# Side-chain substitutions in a minibinder against YbeY

The starting design is a 63-residue minibinder that lies against endoribonuclease YbeY from Gammaproteobacteria, mainly through its first helix.

Target sequence: MITDFEDVTGICPIASDQVISWVELLFASEIEEALELVIRVVDANESQELNKTFRGKDYPTNVLSFPADIQLPEGPTILGDIAICLPVVKREADEQSKRFDQHFAHMVVHGCLHLMGYDHEDMHDADQMEAKEIGILENLGYPNPYLSQEQKDT

Starting binder sequence: VKELREYAKKLAVRIFFLSKRGKERGLSPANAASYDALMVMYRATKAELAARGDNGDDNDGIP

A model of the two together, with the target as the first chain:
């Protein structure tokens, strides 16, 4: 498992080693395959550019997930790419009265589950994805992000 | 045709990320090799789509 973490803002307070350890725990049952993913922490301008280019939406968002499942000829399977918008995640944490690390960890877990093929287009899939998120975050030492709020995934 | 279009979009996303990193910081030898391989795969996929009459105008930032 290869986790490529890149903070292009230079100001993300979460250490790369910590993000890598979260991803390794999340994919522990998947480690039998040579997989690669990228997590890129971006500012609002880059989030907006990505969202416009690939989703047709001209505004920044908290996390963008791009599932790929591409086998390189002489390399790992590219699971996909995740872009996390630091200013949006920070604002959401403040608005929801959450610690930044708690909300950021939730965004990492959420993005990774999308790369694994989870979605939340209907109520059953959303419940299943939320249950998985809760279990993973608990193993990381974080509380249930849905406990006291009816929070919708992005 | 649908499957080829979706495959091309997936290739384009990773190519776009590698292109941005290359402009910002340069690419490692491994990432440069990945970029080259992905470009070959992307061009072949777009050529196959064109051969099937799919001249889609959704270019994902790739020339």
């Amino acid at each position: 498992m290869i986790t490529d973490f890149e903070d292009v803002t230079g100001i993300c307070p979460i250490a790369s080693d910590q993000v890598i350890s979260w991803v390794e725990l999340l994919f522990a049952s998947e480690i039998e395959e040579a997989l690669e993913l990228v997590i890129r922490v971006v500012d609002a301008n880059e989030s907006q550019e990505l969202n416009k280019t690939f989703r047709g939406k001209d505004y920044p968002t908290n996390v963008l997930s791009f599932p790929a499942d591409i086998q390189l000829p002489e390399g790992p399977t590219i699971l996909g790419d995740i872009a996390i918008c630091l200013p949006v995640v920070k604002r959401e944490a403040d608005e929801q009265s959450k610690r930044f690390d708690q909300h950021f960890a939730h965004m990492v877990v959420h993005g990774c589950l999308h790369l694994m093929g989870y979605d939340h287009e209907d109520m059953h899939d959303a419940d299943q994805m939320e249950a998985k998120e809760i279990g993973i975050l608990e193993n990381l030492g974080y509380p249930n992000p849905y406990l006291s709020q009816e929070q919708k995934d992005t | 045709v649908k499957e080829l279009r979706e495959y091309a979009k997936k290739l384009a996303v990773r190519i776009f990320f590698l292109s941005k990193r290359g402009k910002e910081r340069g690419l490692s030898p491994a990432n440069a090799a990945s970029y080259d391989a992905l470009m070959v795969m992307y061009r072949a996929t777009k050529a196959e789509l064109a051969a099937r009459g799919d001249n889609g105008d959704d270019n994902d930032g790739i020339p």

On binder helix 1, Lys10 and Leu11 rest against the target loop residues Ala68 and Ile70. Binder Val13, Phe16 and Phe17 cover a hydrophobic patch formed by target Leu50, Phe54 and Phe66, while binder Arg14 makes salt bridges with target Glu36 and Asp81. Farther along, binder Lys20, Arg21, Glu24 and Arg25 face a mostly acidic surface that also holds target Arg40. From helix 2, binder Leu38 meets the target loop at Ile70, Leu72 and Ile78.

However believable they seem, the structures and binding effects described here are computed, not measured. Each mutant is made from, and compared with, the running best, which at first is the starting design.

## Mutant 1: Phe17Leu

What happens when leucine replaces the aromatic Phe17 on binder helix 1?

Prediction: Affinity is expected to stay about the same, so Phe17 remains. Leucine keeps the packing on target Phe66 and Asp81 but loses Arg40 and Leu50, and binder Phe16 also leaves target Leu50. A smaller hydrophobic group apparently suffices in this setting.

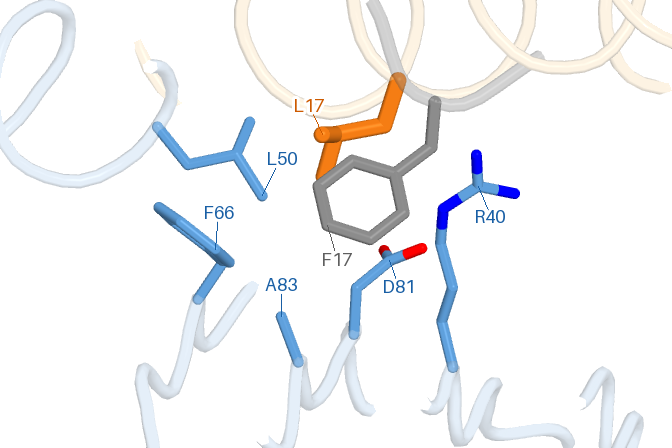
Phe17Leu, with the old side chain in gray, the new one in orange, and target Arg40, Leu50, Phe66 and Asp81 in blue. In every panel, a dashed line is a polar contact in that particular model; some don't hold up in repeat predictions, and the text doesn't count them.

## Mutant 2: Lys20Arg

Does it matter whether lysine or arginine supplies the charge at position 20 of binder helix 1?

Prediction: Little change in binding is predicted, and Lys20 stays. Arginine gives up lysine's packing against target Glu46 but preserves the salt bridge to Glu49, which may be the more useful interaction.

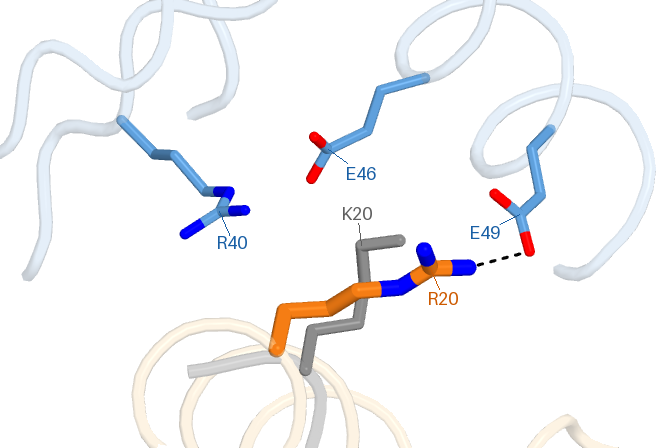
Lys20Arg beside target Arg40, Glu46 and Glu49.

## Mutant 3: Phe17Asn

How does a small, polar asparagine fare at binder position 17?

Prediction: It is expected to reduce affinity and is set aside. The ring lay against target Arg40, Leu50, Phe66 and Asp81, whereas this mutant has no reliable modelled placement. An amide is probably a poor partner for the nonpolar parts of that site.

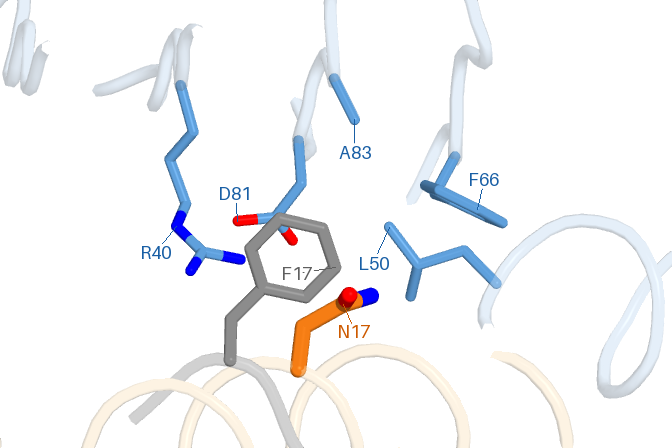
Phe17Asn with target Arg40, Leu50, Phe66 and Asp81.

## Mutant 4: Val13Met

What follows from exchanging Val13 on binder helix 1 for methionine?

Prediction: The substitution is predicted to diminish binding, so valine is retained. Valine sits against target Phe54 and Phe66, and with methionine the binder's position becomes uncertain. The longer side chain may not fit beside those rings.

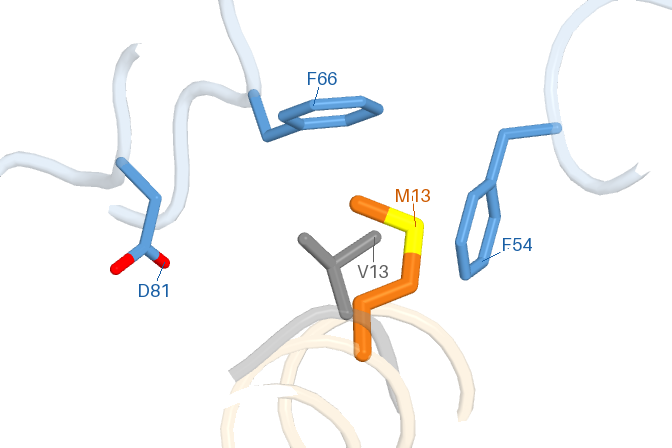
Val13Met near target Phe54, Phe66 and Asp81.

## Mutant 5: Tyr7Leu

What is the effect of replacing Tyr7, early in binder helix 1, with leucine?

Prediction: Computed affinity hardly moves, and the running best stands. Neither side chain engages the target consistently, which probably explains the tolerance. Binder Met41 picks up packing on target Ile70 without evident benefit.

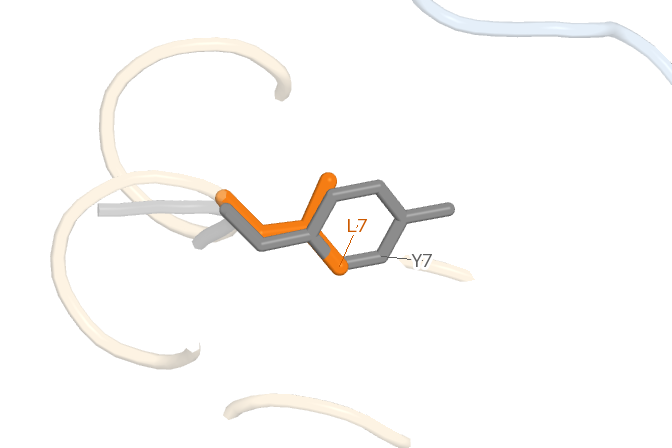
Tyr7Leu, with no target residue near enough to be drawn.

## Mutant 6: Phe17Lys

How does the binder respond to a positively charged lysine at position 17?

Prediction: Lysine is expected to reduce affinity sharply and is not kept. No dependable arrangement of the complex emerges. Although target Asp81 is nearby, replacing the ring would put a charge beside target Arg40, Leu50 and Phe66, where repulsion and loss of hydration could both be costly.

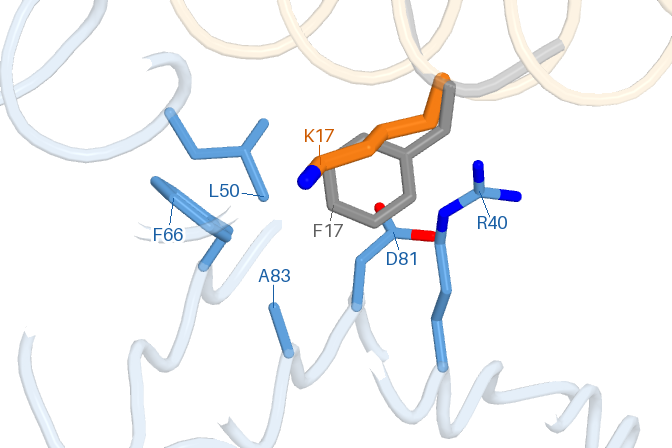
Phe17Lys laid onto the earlier design's pose, with target Arg40, Leu50, Phe66 and Asp81.

## Mutant 7: Lys10Phe

What does phenylalanine do in place of Lys10 on binder helix 1?

Prediction: Diminished binding is predicted, so Lys10 remains. Lysine leans on target Ala68, but the mutant cannot be placed with confidence. A rigid ring may suit the edge of this loop less well than a flexible chain with a water-loving tip.

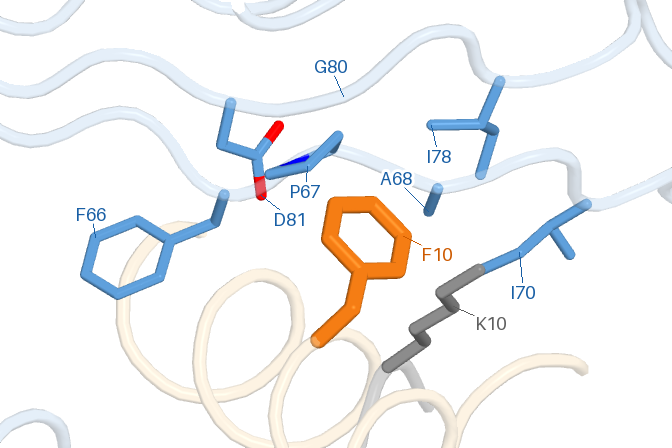
Lys10Phe with nearby target residues, including Phe66, Pro67, Ala68 and Ile70.

## Mutant 8: Arg25Asn

What if Arg25, late in binder helix 1, becomes an uncharged asparagine?

Prediction: Affinity is expected to hold roughly steady, and the substitution is not carried forward. Arginine's packing and salt bridge with target Glu6 dwindle to a glancing contact. That ion pair seems to add little, perhaps because water competes for it.

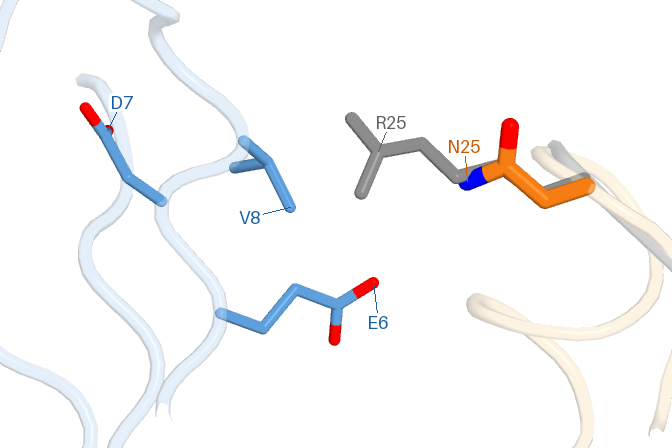
Arg25Asn alongside target Glu6, Asp7 and Val8.

## Mutant 9: Arg21Lys

How does lysine compare with arginine at position 21 of binder helix 1?

Prediction: Lysine is expected to enhance affinity, and Arg21Lys becomes the running best. Both residues form salt bridges with target Asp4 and Glu6, so those contacts do not explain the gain. Binder Phe16 now also packs on target Glu49, which could reflect a small shift of the helix.

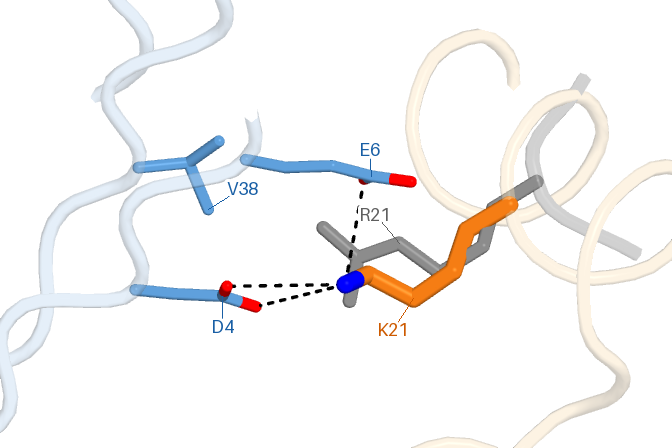
Arg21Lys with target Asp4, Glu6 and Val38.

## Mutant 10: Asn59His

What comes of putting histidine at Asn59, in a loop near the binder's C terminus?

Prediction: Binding is predicted to be much as before, leaving Arg21Lys as the running best. Either residue only grazes target Thr53, so the position probably contributes little.

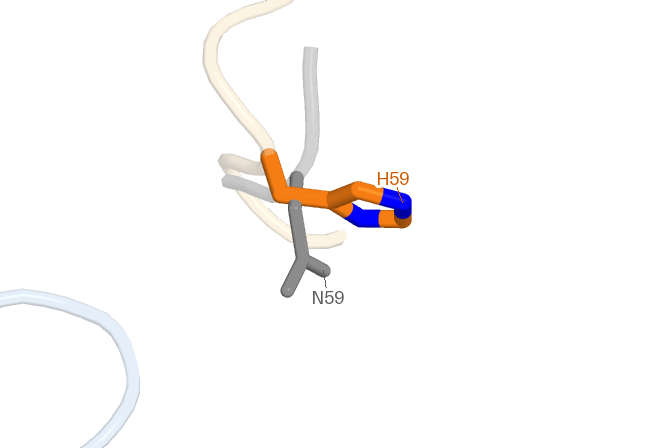
Asn59His, with no target residue within drawing range.

## Mutant 11: Phe17Val

How does a short, branched valine perform at binder position 17?

Prediction: No appreciable change in affinity is expected, and Phe17 stays. Valine retains packing on target Arg40 while losing Leu50, Phe66 and Asp81. Binder Ala12 newly meets target Phe54 and may compensate, though the contacts do not fully explain the tolerance.

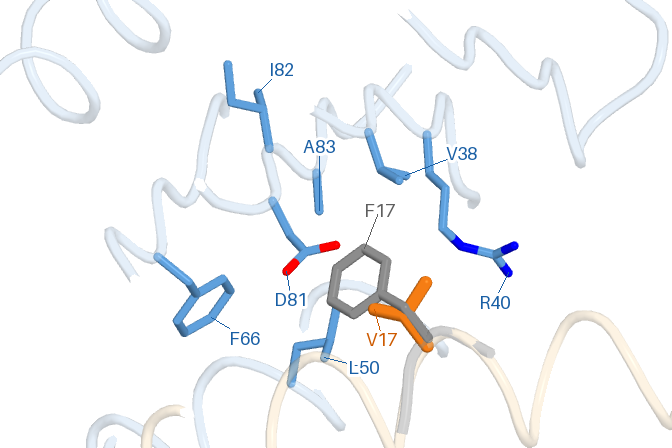
Phe17Val among target residues including Arg40, Leu50, Phe66 and Asp81.

## Mutant 12: Ser34Gln

What happens when Ser34 on binder helix 2 is lengthened to glutamine?

Prediction: This is predicted to boost binding, making Arg21Lys/Ser34Gln the running best. Serine only brushed target Leu72, whereas glutamine packs against Leu72 and Ile78 and hydrogen-bonds to target Glu36. Its reach seems to suit a spot where nonpolar loop residues adjoin an acidic strand residue. The gain comes even though binder Lys21 loses its salt bridge to target Glu6.

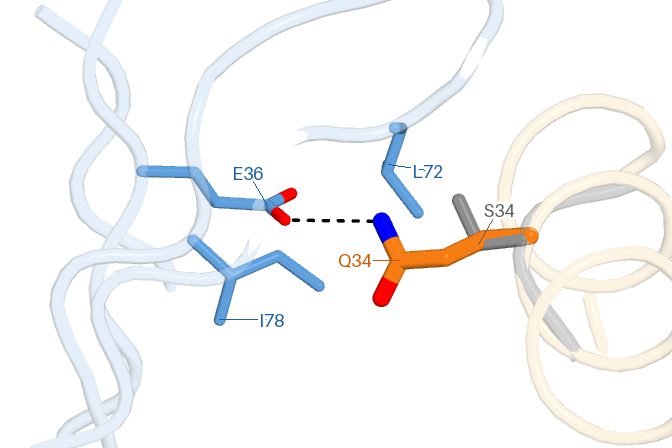
Ser34Gln beside target Glu36, Leu72 and Ile78.

## Mutant 13: Phe17Leu

What does leucine at binder position 17 do in the Arg21Lys/Ser34Gln background?

Prediction: Here it is expected to reduce affinity, so Phe17 is retained. The ring now contacts target Val38, Arg40, Leu50, Phe66 and Asp81, of which leucine keeps only Asp81. Binder Arg14 loses a hydrogen bond to the backbone of target Gly80, and binder Phe16 leaves target Glu49. New contacts from binder Lys10, Lys20 and Lys21 apparently cannot make up the difference. A substitution tolerated in one background can be costly in another.

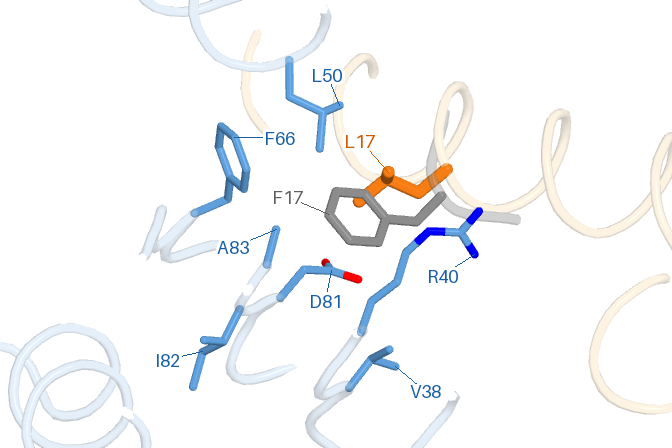
Phe17Leu with target Val38, Arg40, Leu50, Phe66 and Asp81.

## Mutant 14: Lys20His

What is the result of histidine at binder position 20?

Prediction: Binding is predicted to diminish, and Lys20 remains. Lysine packs on target Arg40 and pairs with Glu49, while histidine merely skims these and Glu46. Since arginine was tolerated earlier, a long, positive side chain probably matters. Added contacts from binder Phe17, Lys21 and Glu24 do not offset the loss.

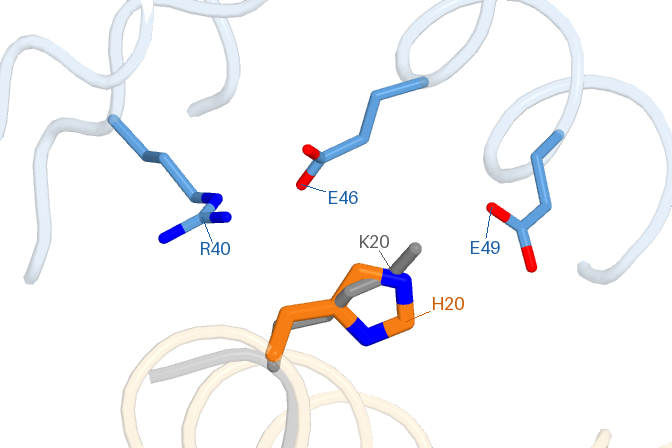
Lys20His near target Arg40, Glu46 and Glu49.

## Mutant 15: Leu11Pro

How does proline fare in place of Leu11 on binder helix 1?

Prediction: Reduced affinity is expected, so leucine stays. Proline still meets target Ile70, but it lacks a backbone NH and may distort the helix. Consistent with that, contacts rearrange: binder Lys10 moves from target Ala68 to Ile70, binder Phe17 leaves target Phe66, and binder Gln34 leaves target Leu72.

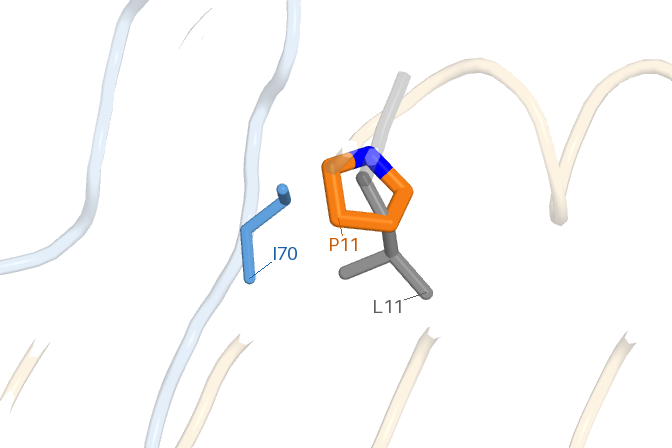
Leu11Pro next to target Ile70.

## Mutant 16: Phe17Tyr

What does adding a hydroxyl to the ring of binder Phe17 do?

Prediction: Tyrosine is predicted to diminish binding and is not adopted. It keeps the ring's other partners but loses target Phe66. Binder Gln34 also slips off target Ile78, while binder Val13 gains target Asp81. Accommodating the polar hydroxyl may displace the ring.

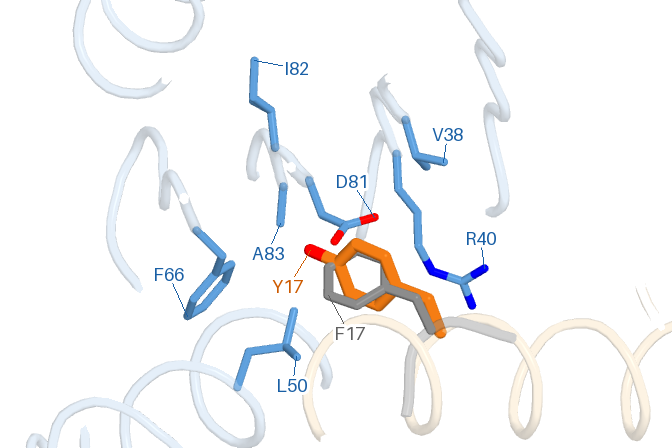
Phe17Tyr amid target Val38, Arg40, Leu50, Phe66 and Asp81.

## Mutant 17: Met41His

What if Met41 on binder helix 2 becomes histidine?

Prediction: Expected affinity is essentially unchanged, and the running best holds. Methionine lightly touches the target loop from Ile70 to Pro73. Histidine packs on target Leu72, but binder Gln34 loses that same contact, so the effects may cancel.

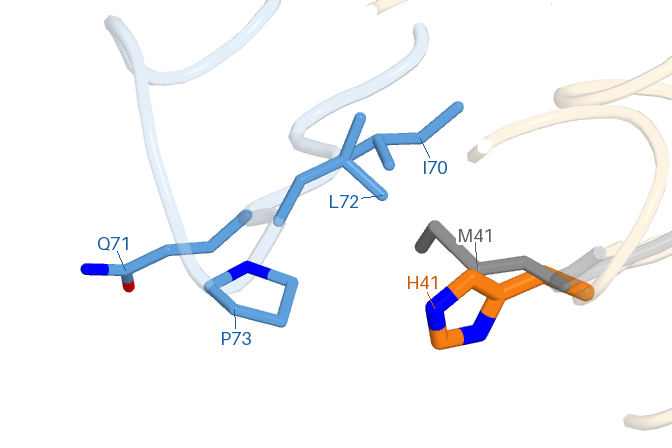
Met41His beside target Ile70, Gln71, Leu72 and Pro73.

## Mutant 18: Phe17Met

How does flexible, nonpolar methionine compare with binder Phe17?

Prediction: It is expected to reduce affinity, and the ring stays. Methionine holds target Leu50 and Asp81 but misses Val38, Arg40 and Phe66. Among other changes, the hydrogen bond from binder Arg14 to target Gly80 disappears, and binder Leu38 leaves target Ile78. In this background, shape seems to matter as well as hydrophobicity.

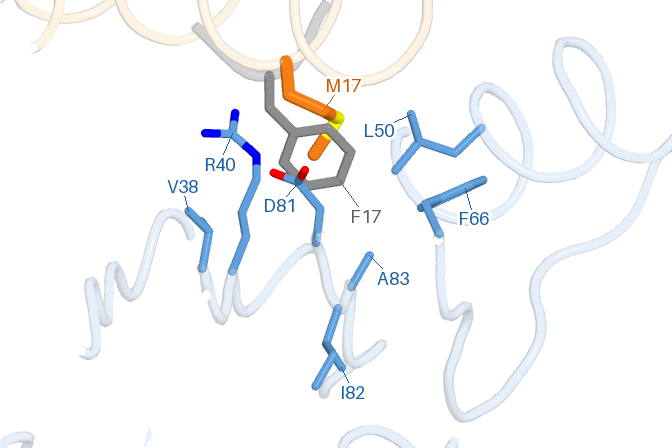
Phe17Met with target Val38, Arg40, Leu50, Phe66 and Asp81.

## Mutant 19: Phe16Val

What happens when valine replaces Phe16 on binder helix 1?

Prediction: The substitution is predicted to boost binding greatly and joins the running best. Valine keeps the packing on target Phe54 while giving up Glu49 and Leu50. Meanwhile, binder Val13 reaches target Asp81, and binder Lys20 gains packing and a salt bridge with target Glu46. Removing bulk may let the helix settle so that its other residues fit better.

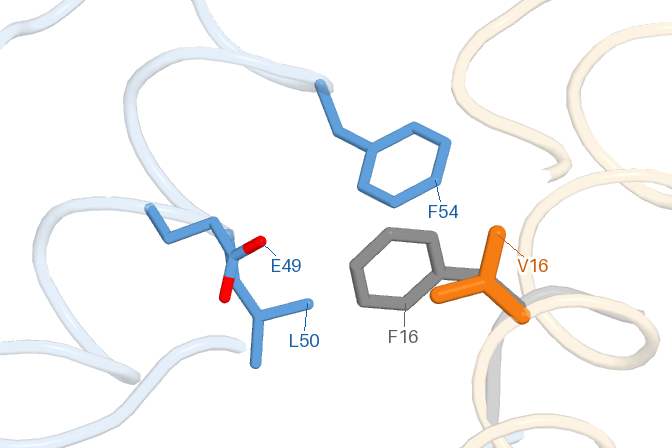
Phe16Val near target Glu49, Leu50 and Phe54.

## What YbeY wants from a binder

The best design overall is Arg21Lys/Ser34Gln/Phe16Val. It is expected to bind far more strongly than the starting design, and its interface is modelled with confidence.

Final binder sequence: VKELREYAKKLAVRIVFLSKKGKERGLSPANAAQYDALMVMYRATKAELAARGDNGDDNDGIP

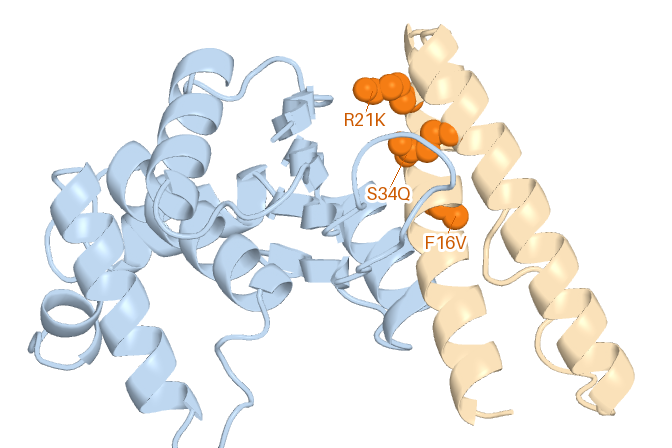
The whole final complex, with the target pale blue, the binder pale orange, and binder Val16, Lys21 and Gln34 as orange spheres.

The predictions favor a closely fitted hydrophobic center on binder helix 1. That means compact valines at 13 and 16 against target Phe54, and phenylalanine at 17 spanning target Val38, Arg40, Leu50, Phe66 and Asp81. Leucine and valine are tolerated at binder position 17 in earlier backgrounds, but no replacement tried with Gln34 present matches phenylalanine.

Around this center, the predictions favor positive side chains facing the target's acids: a long one at binder position 20 for target Glu46 and Glu49, and lysine at 21 for target Asp4. Binder Arg14 pairs with target Glu36 and Asp81, although no substitution tests its importance. The target loop is covered by binder Lys10, Leu11, Leu38 and Gln34, whose amide also reaches target Glu36. Binder positions 7, 25, 41 and 59 appear indifferent to the substitutions tried.

The predictions argue against a polar residue at binder position 17, and above all against lysine there. They also disfavor methionine at 13 or 17, phenylalanine at 10 or 16, histidine at 20 and proline at 11.